Target: Ead/Ea22-like family protein from Symmachiella dynata.

Target sequence: MTSVKDTSAAHSPGPWNTWDYEDPDYPEVFIEDDNGYRVAYVDREVEDVNRANADARLIAAAPELLEIAEIHLAQCLKRIDYECEHLEDFWSEEGEQALTKLTTEAERIKELLAEINS

Starting binder: SVDDLSDEELVAAAKELVANHPEMAAQLDALEAGEPVDLEDAFASKRAVLADIEKNGKEAGESPAEVERKKKILRKVMNMKLKKWRALKFYNN

Modelled complex:
């Protein structure tokens, strides 16, 4: 989210971290939020432990990836504003193509963020 | 010149230019309302209208300046609608 509304967010606050007890009695990898509360875990009693560990790292990266998507959306919107203003006086097919591409990208990011915040 | 027209005059002139192009007319209305619009289709429709402005101007004996004035009006109005459309779509106002 790109506004103050997310300070009461539905999801656990980032950053998230993995935690591994390295103990047979606790075979899972846990994903914990900034307050130390468990968000998720990944079962490692599987054939491919390396994949399970990689999945856990990806899950733990979710808050940072979300922040990057929000920043990228803001950047797309700034570029869209620039292209609209530039095209008013210097219309070109290249400008129309840039605007179309940026708009499609911004729409996709906004749809993803809306799904996360629903 | 086109730069001297008010926004209302520009929109009225563009409405006349697209009177025989119902797809473009509908796309301009959808942009104004913030409704879903496929921008590739809208730009293709605009190119079709611009081509007709050129063709009809030559057949009517219009000067190149008169033809370019009409093209500029359509481009300007579409850009105005695009600005409004993105504000409605991306900015929470």
């Amino acid at each position: 989210m790109t506004s103050v509304k997310d300070t009461s967010a539905a999801h656990s606050p980032g950053p998230w971290n993995t935690w591994d007890y390295e103990d047979p009695d606790y075979p899972e990898v846990f994903i914990e939020d900034d307050n130390g509360y468990r968000v998720a875990y990944v079962d490692r009693e599987v054939e491919d432990v390396n994949r399970a560990n990689a999945d856990a790292r990806l899950i733990a990266a979710a808050p940072e990836l979300l922040e990057i998507a929000e920043i990228h959306l803001a950047q797309c919107l700034k570029r869209i504003d620039y292209e609209c203003e530039h095209l008013e006086d210097f219309w070109s097919e290249e400008g129309e193509q840039a605007l179309t591409k940026l708009t499609t990208e911004a729409e996709r990011i906004k749809e993803l963020l809306a799904e996360i915040n629903s | 010149s086109v730069d001297d027209l008010s926004d209302e005059e520009l929109v009225a002139a563009a409405k006349e230019l697209v009177a025989n192009h119902p797809e473009m007319a509908a796309q301009l209305d959808a942009l104004e309302a913030g409704e879903p619009v496929d921008l590739e289709d809208a730009f293709a429709s605009k190119r079709a209208v611009l081509a007709d402005i050129e063709k009809n101007g030559k057949e009517a004996g219009e000067s190149p300046a008169e033809v370019e004035r009409k093209k500029k009006i359509l481009r300007k109005v579409m850009n105005m609608k695009l600005k409004k459309w993105r504000a409605l779509k991306f900015y929470n106002n």

All structures and binding effects here were computed, not measured, and may be mistaken.

## Step 1: positions 39 and 86

Changing the starting binder from L to F at position 39 and R to L at position 86 left predicted binding about the same. In helix 3, F39 lay against target T100 and T103, as leucine had. In helix 4, L86 gave up arginine's salt bridge to target D81, kept C84 and reached I80, so nonpolar contact may have offset the lost charge pair. The starting design remained the running best.

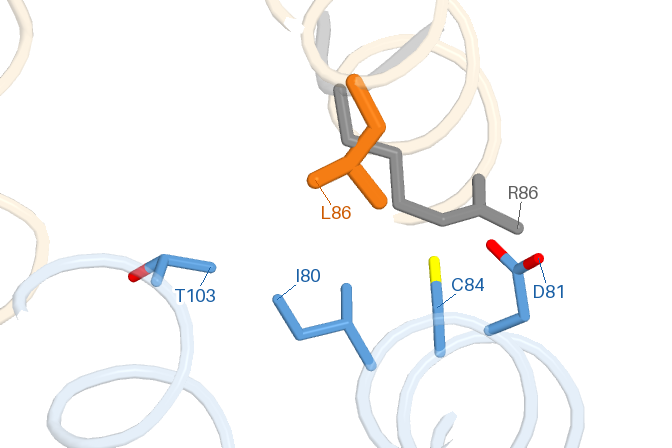
R to L at position 86, with the old side chain gray, the new one orange, and target I80, D81, C84 and T103 blue. The close-ups each come from a single predicted structure, whose polar contacts are dashed; the text goes by what most predictions agree on, which may be fewer bonds.

## Step 2: positions 39 and 83

L to Y at position 39 with K to R at position 83 was computed to be strongly unfavorable. L39 had rested on target T100 and T103, and K83 had paired with target E88. The variant could not be placed reliably, leaving the cause unclear, and both edits were dropped.

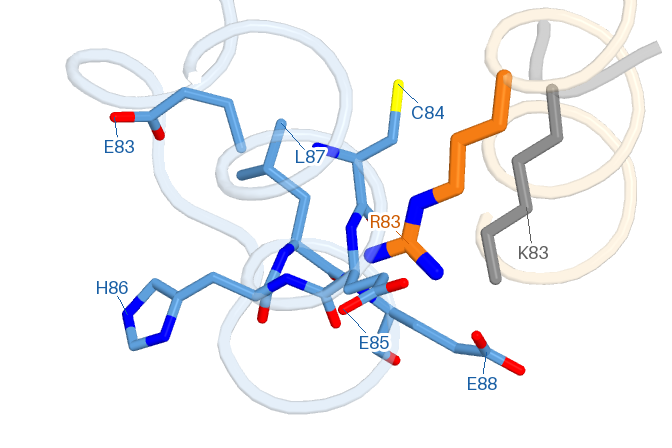
K to R at position 83, overlaid on the earlier pose near target C84, E85 and E88.

## Step 3: positions 43 and 86

With F to R at position 43 and R to N at position 86, the binder was predicted to bind far more weakly. The edits removed a helix 3 ring that lay against target E96 and the charge that paired with target D81. No dependable complex emerged to show which mattered more, and neither was kept.

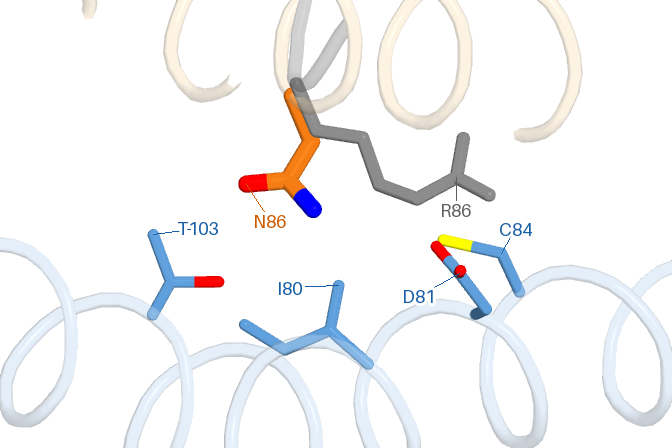
R to N at position 86, overlaid on the earlier pose beside target I80, D81 and C84.

## Step 4: positions 79 and 87

N to M at position 79 and A to E at position 87, both in helix 4, were computed to be favorable and gave a new running best. N79 had hydrogen-bonded to the backbone of target C84 and touched E88; M79 settled against C84 and L87. A flexible, nonpolar side chain plausibly suited that cysteine and leucine. Position 87 of the binder had no lasting target contact before or after, although an indirect contribution could not be excluded.

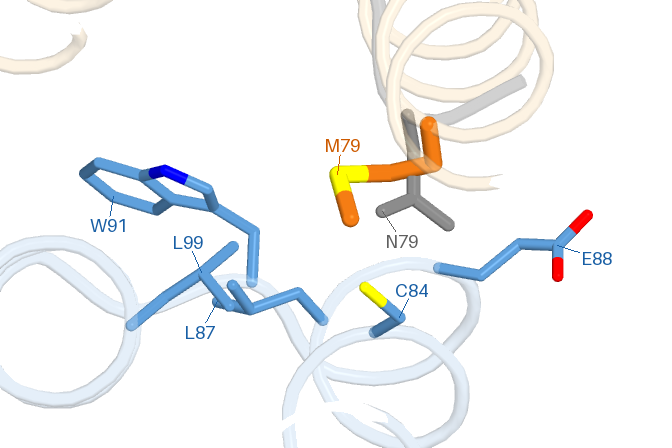
N to M at position 79, with target C84, L87, E88 and W91.

## Step 5: positions 86 and 90

Predicted binding weakened with R to K at position 86 and F to N at position 90, and the pair was discarded. K86 preserved the salt bridge to target D81. Binder F90, however, had spanned target L77, T103, A106, E107 and K110, whereas N90 only grazed K110. Binder K89 also lost its packing against target E107. Removing the broad nonpolar ring seemed the likelier cause.

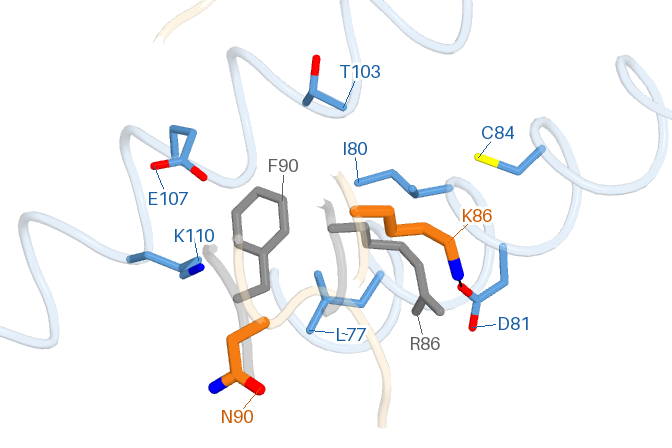
F to N at position 90 and R to K at position 86, with target L77, D81, E107 and K110.

## Step 6: positions 43 and 93

F to R at position 43 plus N to D at position 93 was computed to be highly unfavorable and was not retained. F43 had contacted target E96, and the terminal N93 had hydrogen-bonded to target K110. As in step 3, no reliable bound arrangement was found, which cast suspicion on the shared R43 without isolating it.

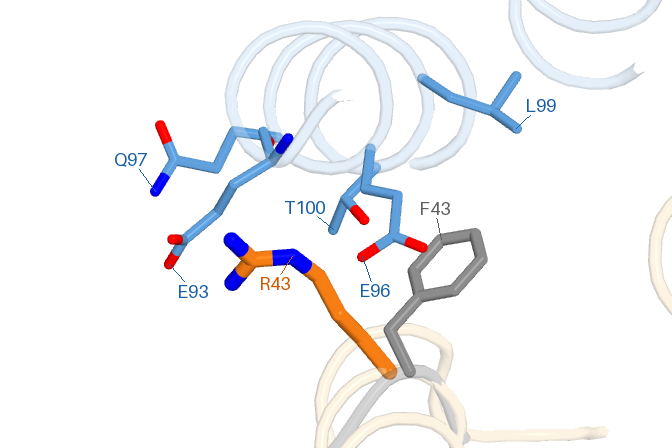
F to R at position 43, overlaid on the earlier pose near target E96, L99 and T100.

## Step 7: positions 27 and 79

Q to I at position 27 and M to R at position 79 made little difference to predicted binding, so the running best stood. Position 27, in helix 2, stayed out of the interface. R79 traded methionine's packing on target C84 and L87 for a hydrogen bond to the C84 backbone and salt bridges to E85 and E88. Binder K83 meanwhile lost its own bridge to E88, suggesting that the new charge partly displaced an existing one.

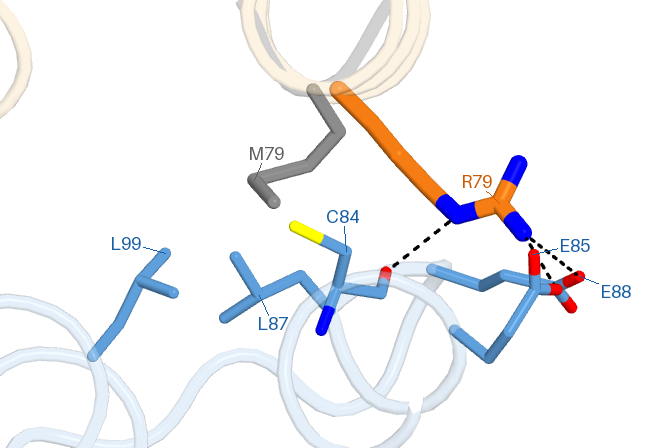
M to R at position 79, with target C84, E85, L87 and E88.

## Step 8: positions 43 and 75

The variant carrying F to Y at position 43 and R to M at position 75 was predicted to bind much more weakly and was set aside. Previously F43 had met target E96, and R75 had leaned on W91 in a target loop. Without a trustworthy pose, the effect of the added hydroxyl could not be told from that of the lost arginine.

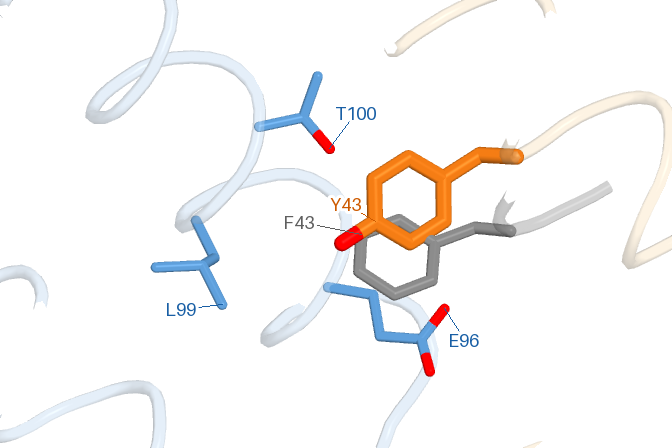
F to Y at position 43, with target E96, L99 and T100.

## Step 9: positions 10 and 86

With L to K at position 10 and R to Y at position 86, the binder was predicted to bind more tightly and became the running best. R86 had touched target I80 and formed a salt bridge with D81. Y86 instead covered target I80, C84, L99 and T103 and hydrogen-bonded to T103. This wider packing may have outweighed the loss of that bridge and of another between binder K76 and target E88. Position 10, in helix 1, made no regular target contact, and its share was unknown.

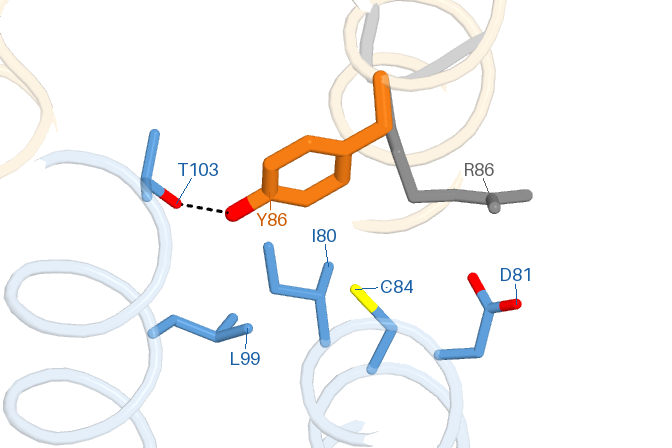
R to Y at position 86, with target I80, D81, C84, L99 and T103.

## Step 10: positions 79 and 90

M to Y at position 79 together with F to V at position 90 was computed to be unfavorable, and neither was carried forward. Y79 kept target C84 and E88 but lost L87. V90 only brushed target L77 and K110, where phenylalanine had packed on both and on A106 and E107. Valine was probably too short despite being nonpolar, though either edit could have contributed.

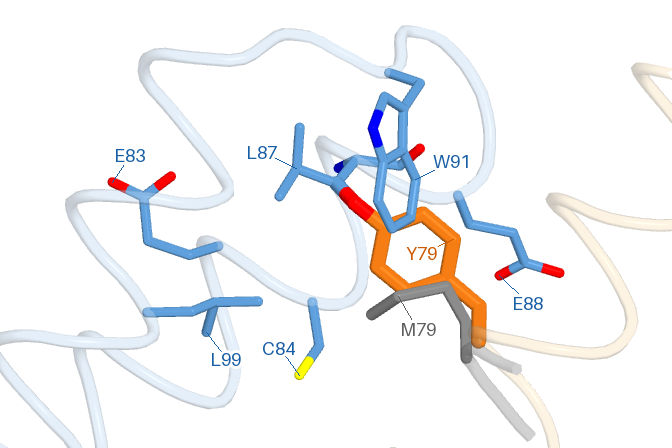
M to Y at position 79, with target C84, L87, E88 and W91.

## Step 11: positions 16 and 46

Tighter binding was predicted for E to A at position 16 with K to L at position 46, and both joined the running best. In helix 3, L46 exchanged lysine's salt bridge with target E96 for contact with W91. Binder F43 and M78 also reached that tryptophan, suggesting that a nonpolar cluster around its ring was worth more than the charge pair. Position 16 lay outside the interface, and its effect was not tested separately.

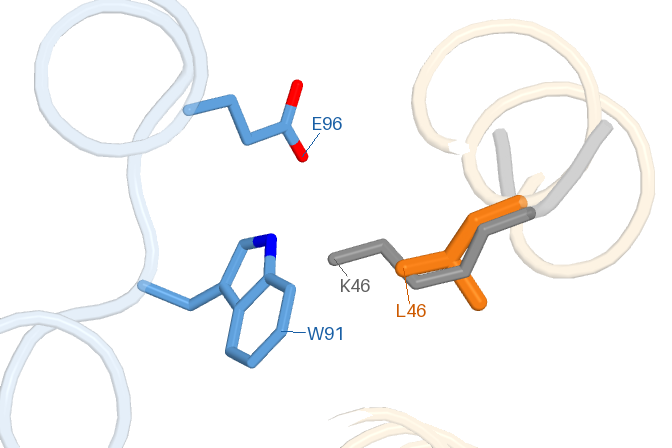
K to L at position 46, with target W91 and E96.

## Step 12: positions 40 and 90

E to Q at position 40 and F to W at position 90 were computed to be unfavorable and were dropped. Position 40 skimmed target T100 in either form. W90 kept phenylalanine's partners and added target I80 and T103, so the contacts did not explain the decline.

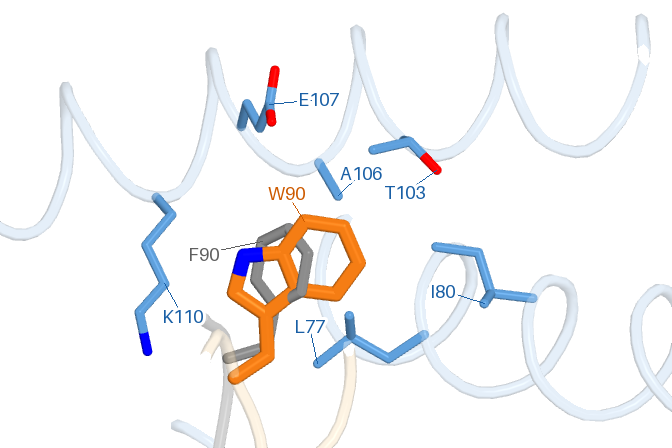
F to W at position 90, with target L77, I80, T103, A106, E107 and K110.

## Step 13: positions 57 and 92

Predicted binding was essentially unchanged by G to A at position 57 and N to D at position 92. Position 57, in helix 3, remained off the interface, while D92 in the binder's tail gained only a glancing contact with target K5. The running best stayed as it was.

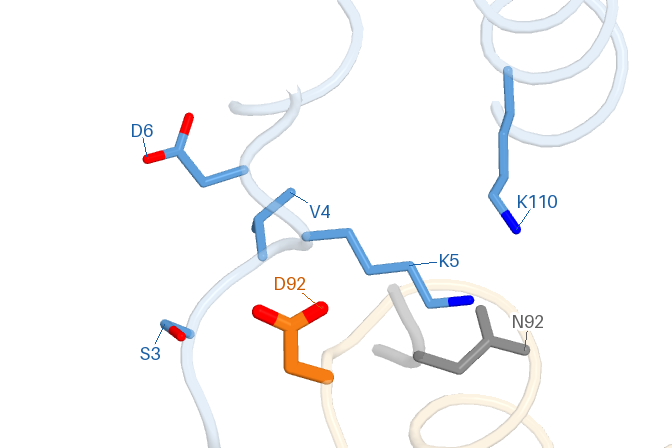
N to D at position 92, with target K5, D6 and K110.

## Step 14: positions 40 and 85

E to K at position 40 with W to H at position 85 gave a binder predicted to bind far more weakly, and it was not kept. K40 made firmer contact with target T100, but H85 lost tryptophan's hold on T103. Neighboring binder Y86 lost target C84 and shifted its hydrogen bond from T103 to E107. The large W85 ring may have helped seat helix 4, although the charge reversal at position 40 could also have mattered.

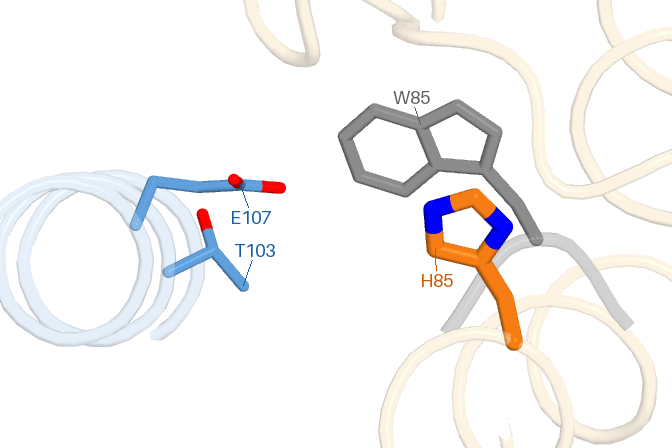
W to H at position 85, with target T103 and E107.

## Step 15: positions 75 and 79

R to W at position 75 and M to Y at position 79 were computed to be unfavorable, leaving the running best in place. W75 retained target W91 and added the target's F90, while Y79 lost target C84 and W91 and gained L99. Binder F43 and L46 also came away from W91, so the bulkier rings may have disrupted the cluster there.

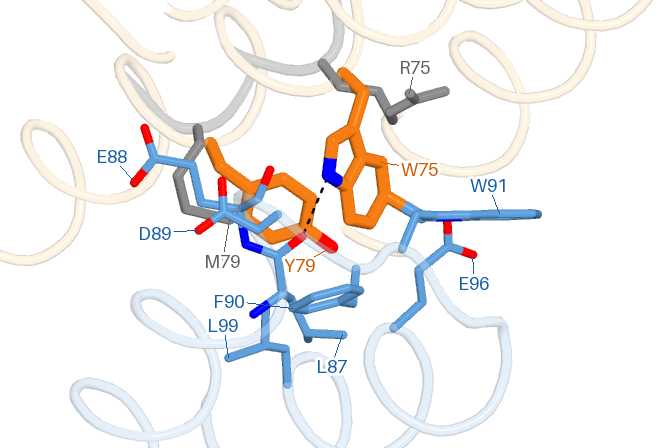
M to Y at position 79 and R to W at position 75, with target L87, F90, W91 and L99.

## Step 16: positions 43 and 86

Much weaker binding was predicted for F to N at position 43 with Y to V at position 86, and both were rejected. N43 kept target E96 and hydrogen-bonded to T100 but lost W91 and L99. Binder L46, M78 and M79 lost W91 too. Of tyrosine's target partners, V86 kept only I80. The smaller side chains apparently thinned the packing at two sites at once.

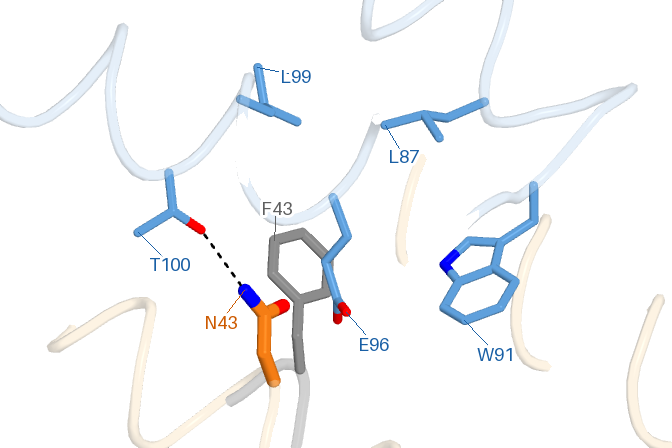
F to N at position 43, with target W91, E96, L99 and T100.

## Step 17: positions 86 and 92

Y to L at position 86 and N to G at position 92 were computed to be roughly neutral and were not adopted. L86 held target I80 and T103 without tyrosine's C84 contact or hydrogen bond, and binder F90 gained T103. Position 92 had no lasting contact either way. The hydrogen bond therefore appeared dispensable.

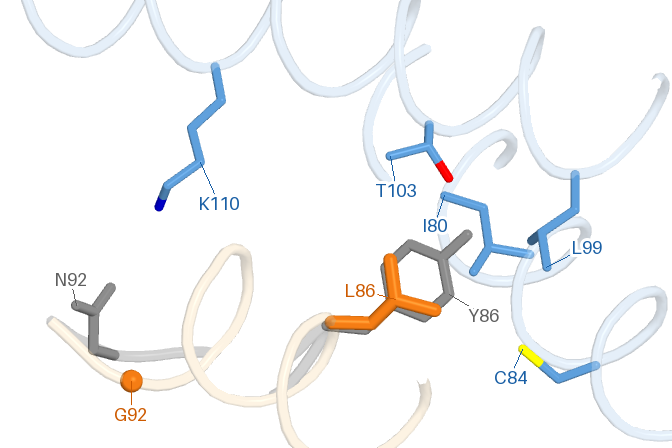
Y to L at position 86 and N to G at position 92, with target I80, C84, T103 and K110.

## The best design and what the target favored

The best design came from step 11 and was predicted to bind far more tightly than the start. It carried K10, A16, L46, M79, Y86 and E87 from steps 4, 9 and 11.

Final binder: SVDDLSDEEKVAAAKALVANHPEMAAQLDALEAGEPVDLEDAFASLRAVLADIEKNGKEAGESPAEVERKKKILRKVMMMKLKKWYELKFYNN

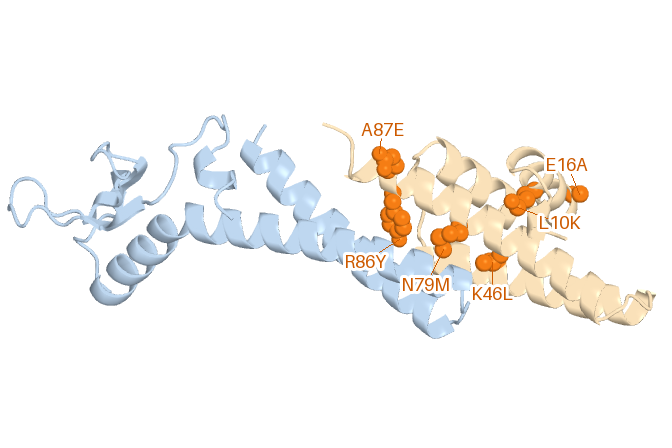
The final complex, with the target pale blue, the binder pale orange and side chains that differ from the start as orange spheres.

Although the site was rich in acidic residues, the predictions favored covering its nonpolar surfaces from binder helices 3 and 4. Edits always came in pairs, so preferences at single positions remained inferences.

Around target W91, L87 and L99, they favored phenylalanine at binder position 43, leucine at 46 and a long, flexible side chain at 79, where arginine did about as well as methionine. Binder R75 and M78 completed the cluster. Along target I80 and T103, they favored tryptophan at 85 and tyrosine or leucine at 86, although leucine had shown no gain over arginine in step 1. At 90, phenylalanine best suited target L77, A106, E107 and K110. Binder L39 and Y91 added packing, and salt bridges ran from binder R47 to target E96, K83 to target E85 and E88, and K89 to target E107.

The predictions argued against variants with arginine, asparagine or tyrosine at 43, tyrosine at 79, histidine at 85, asparagine or valine at 86, or asparagine, valine or tryptophan at 90. Variants that replaced R75 or combined Y39 with R83 also fared poorly. Extra salt bridges or a larger ring did not necessarily improve predicted binding.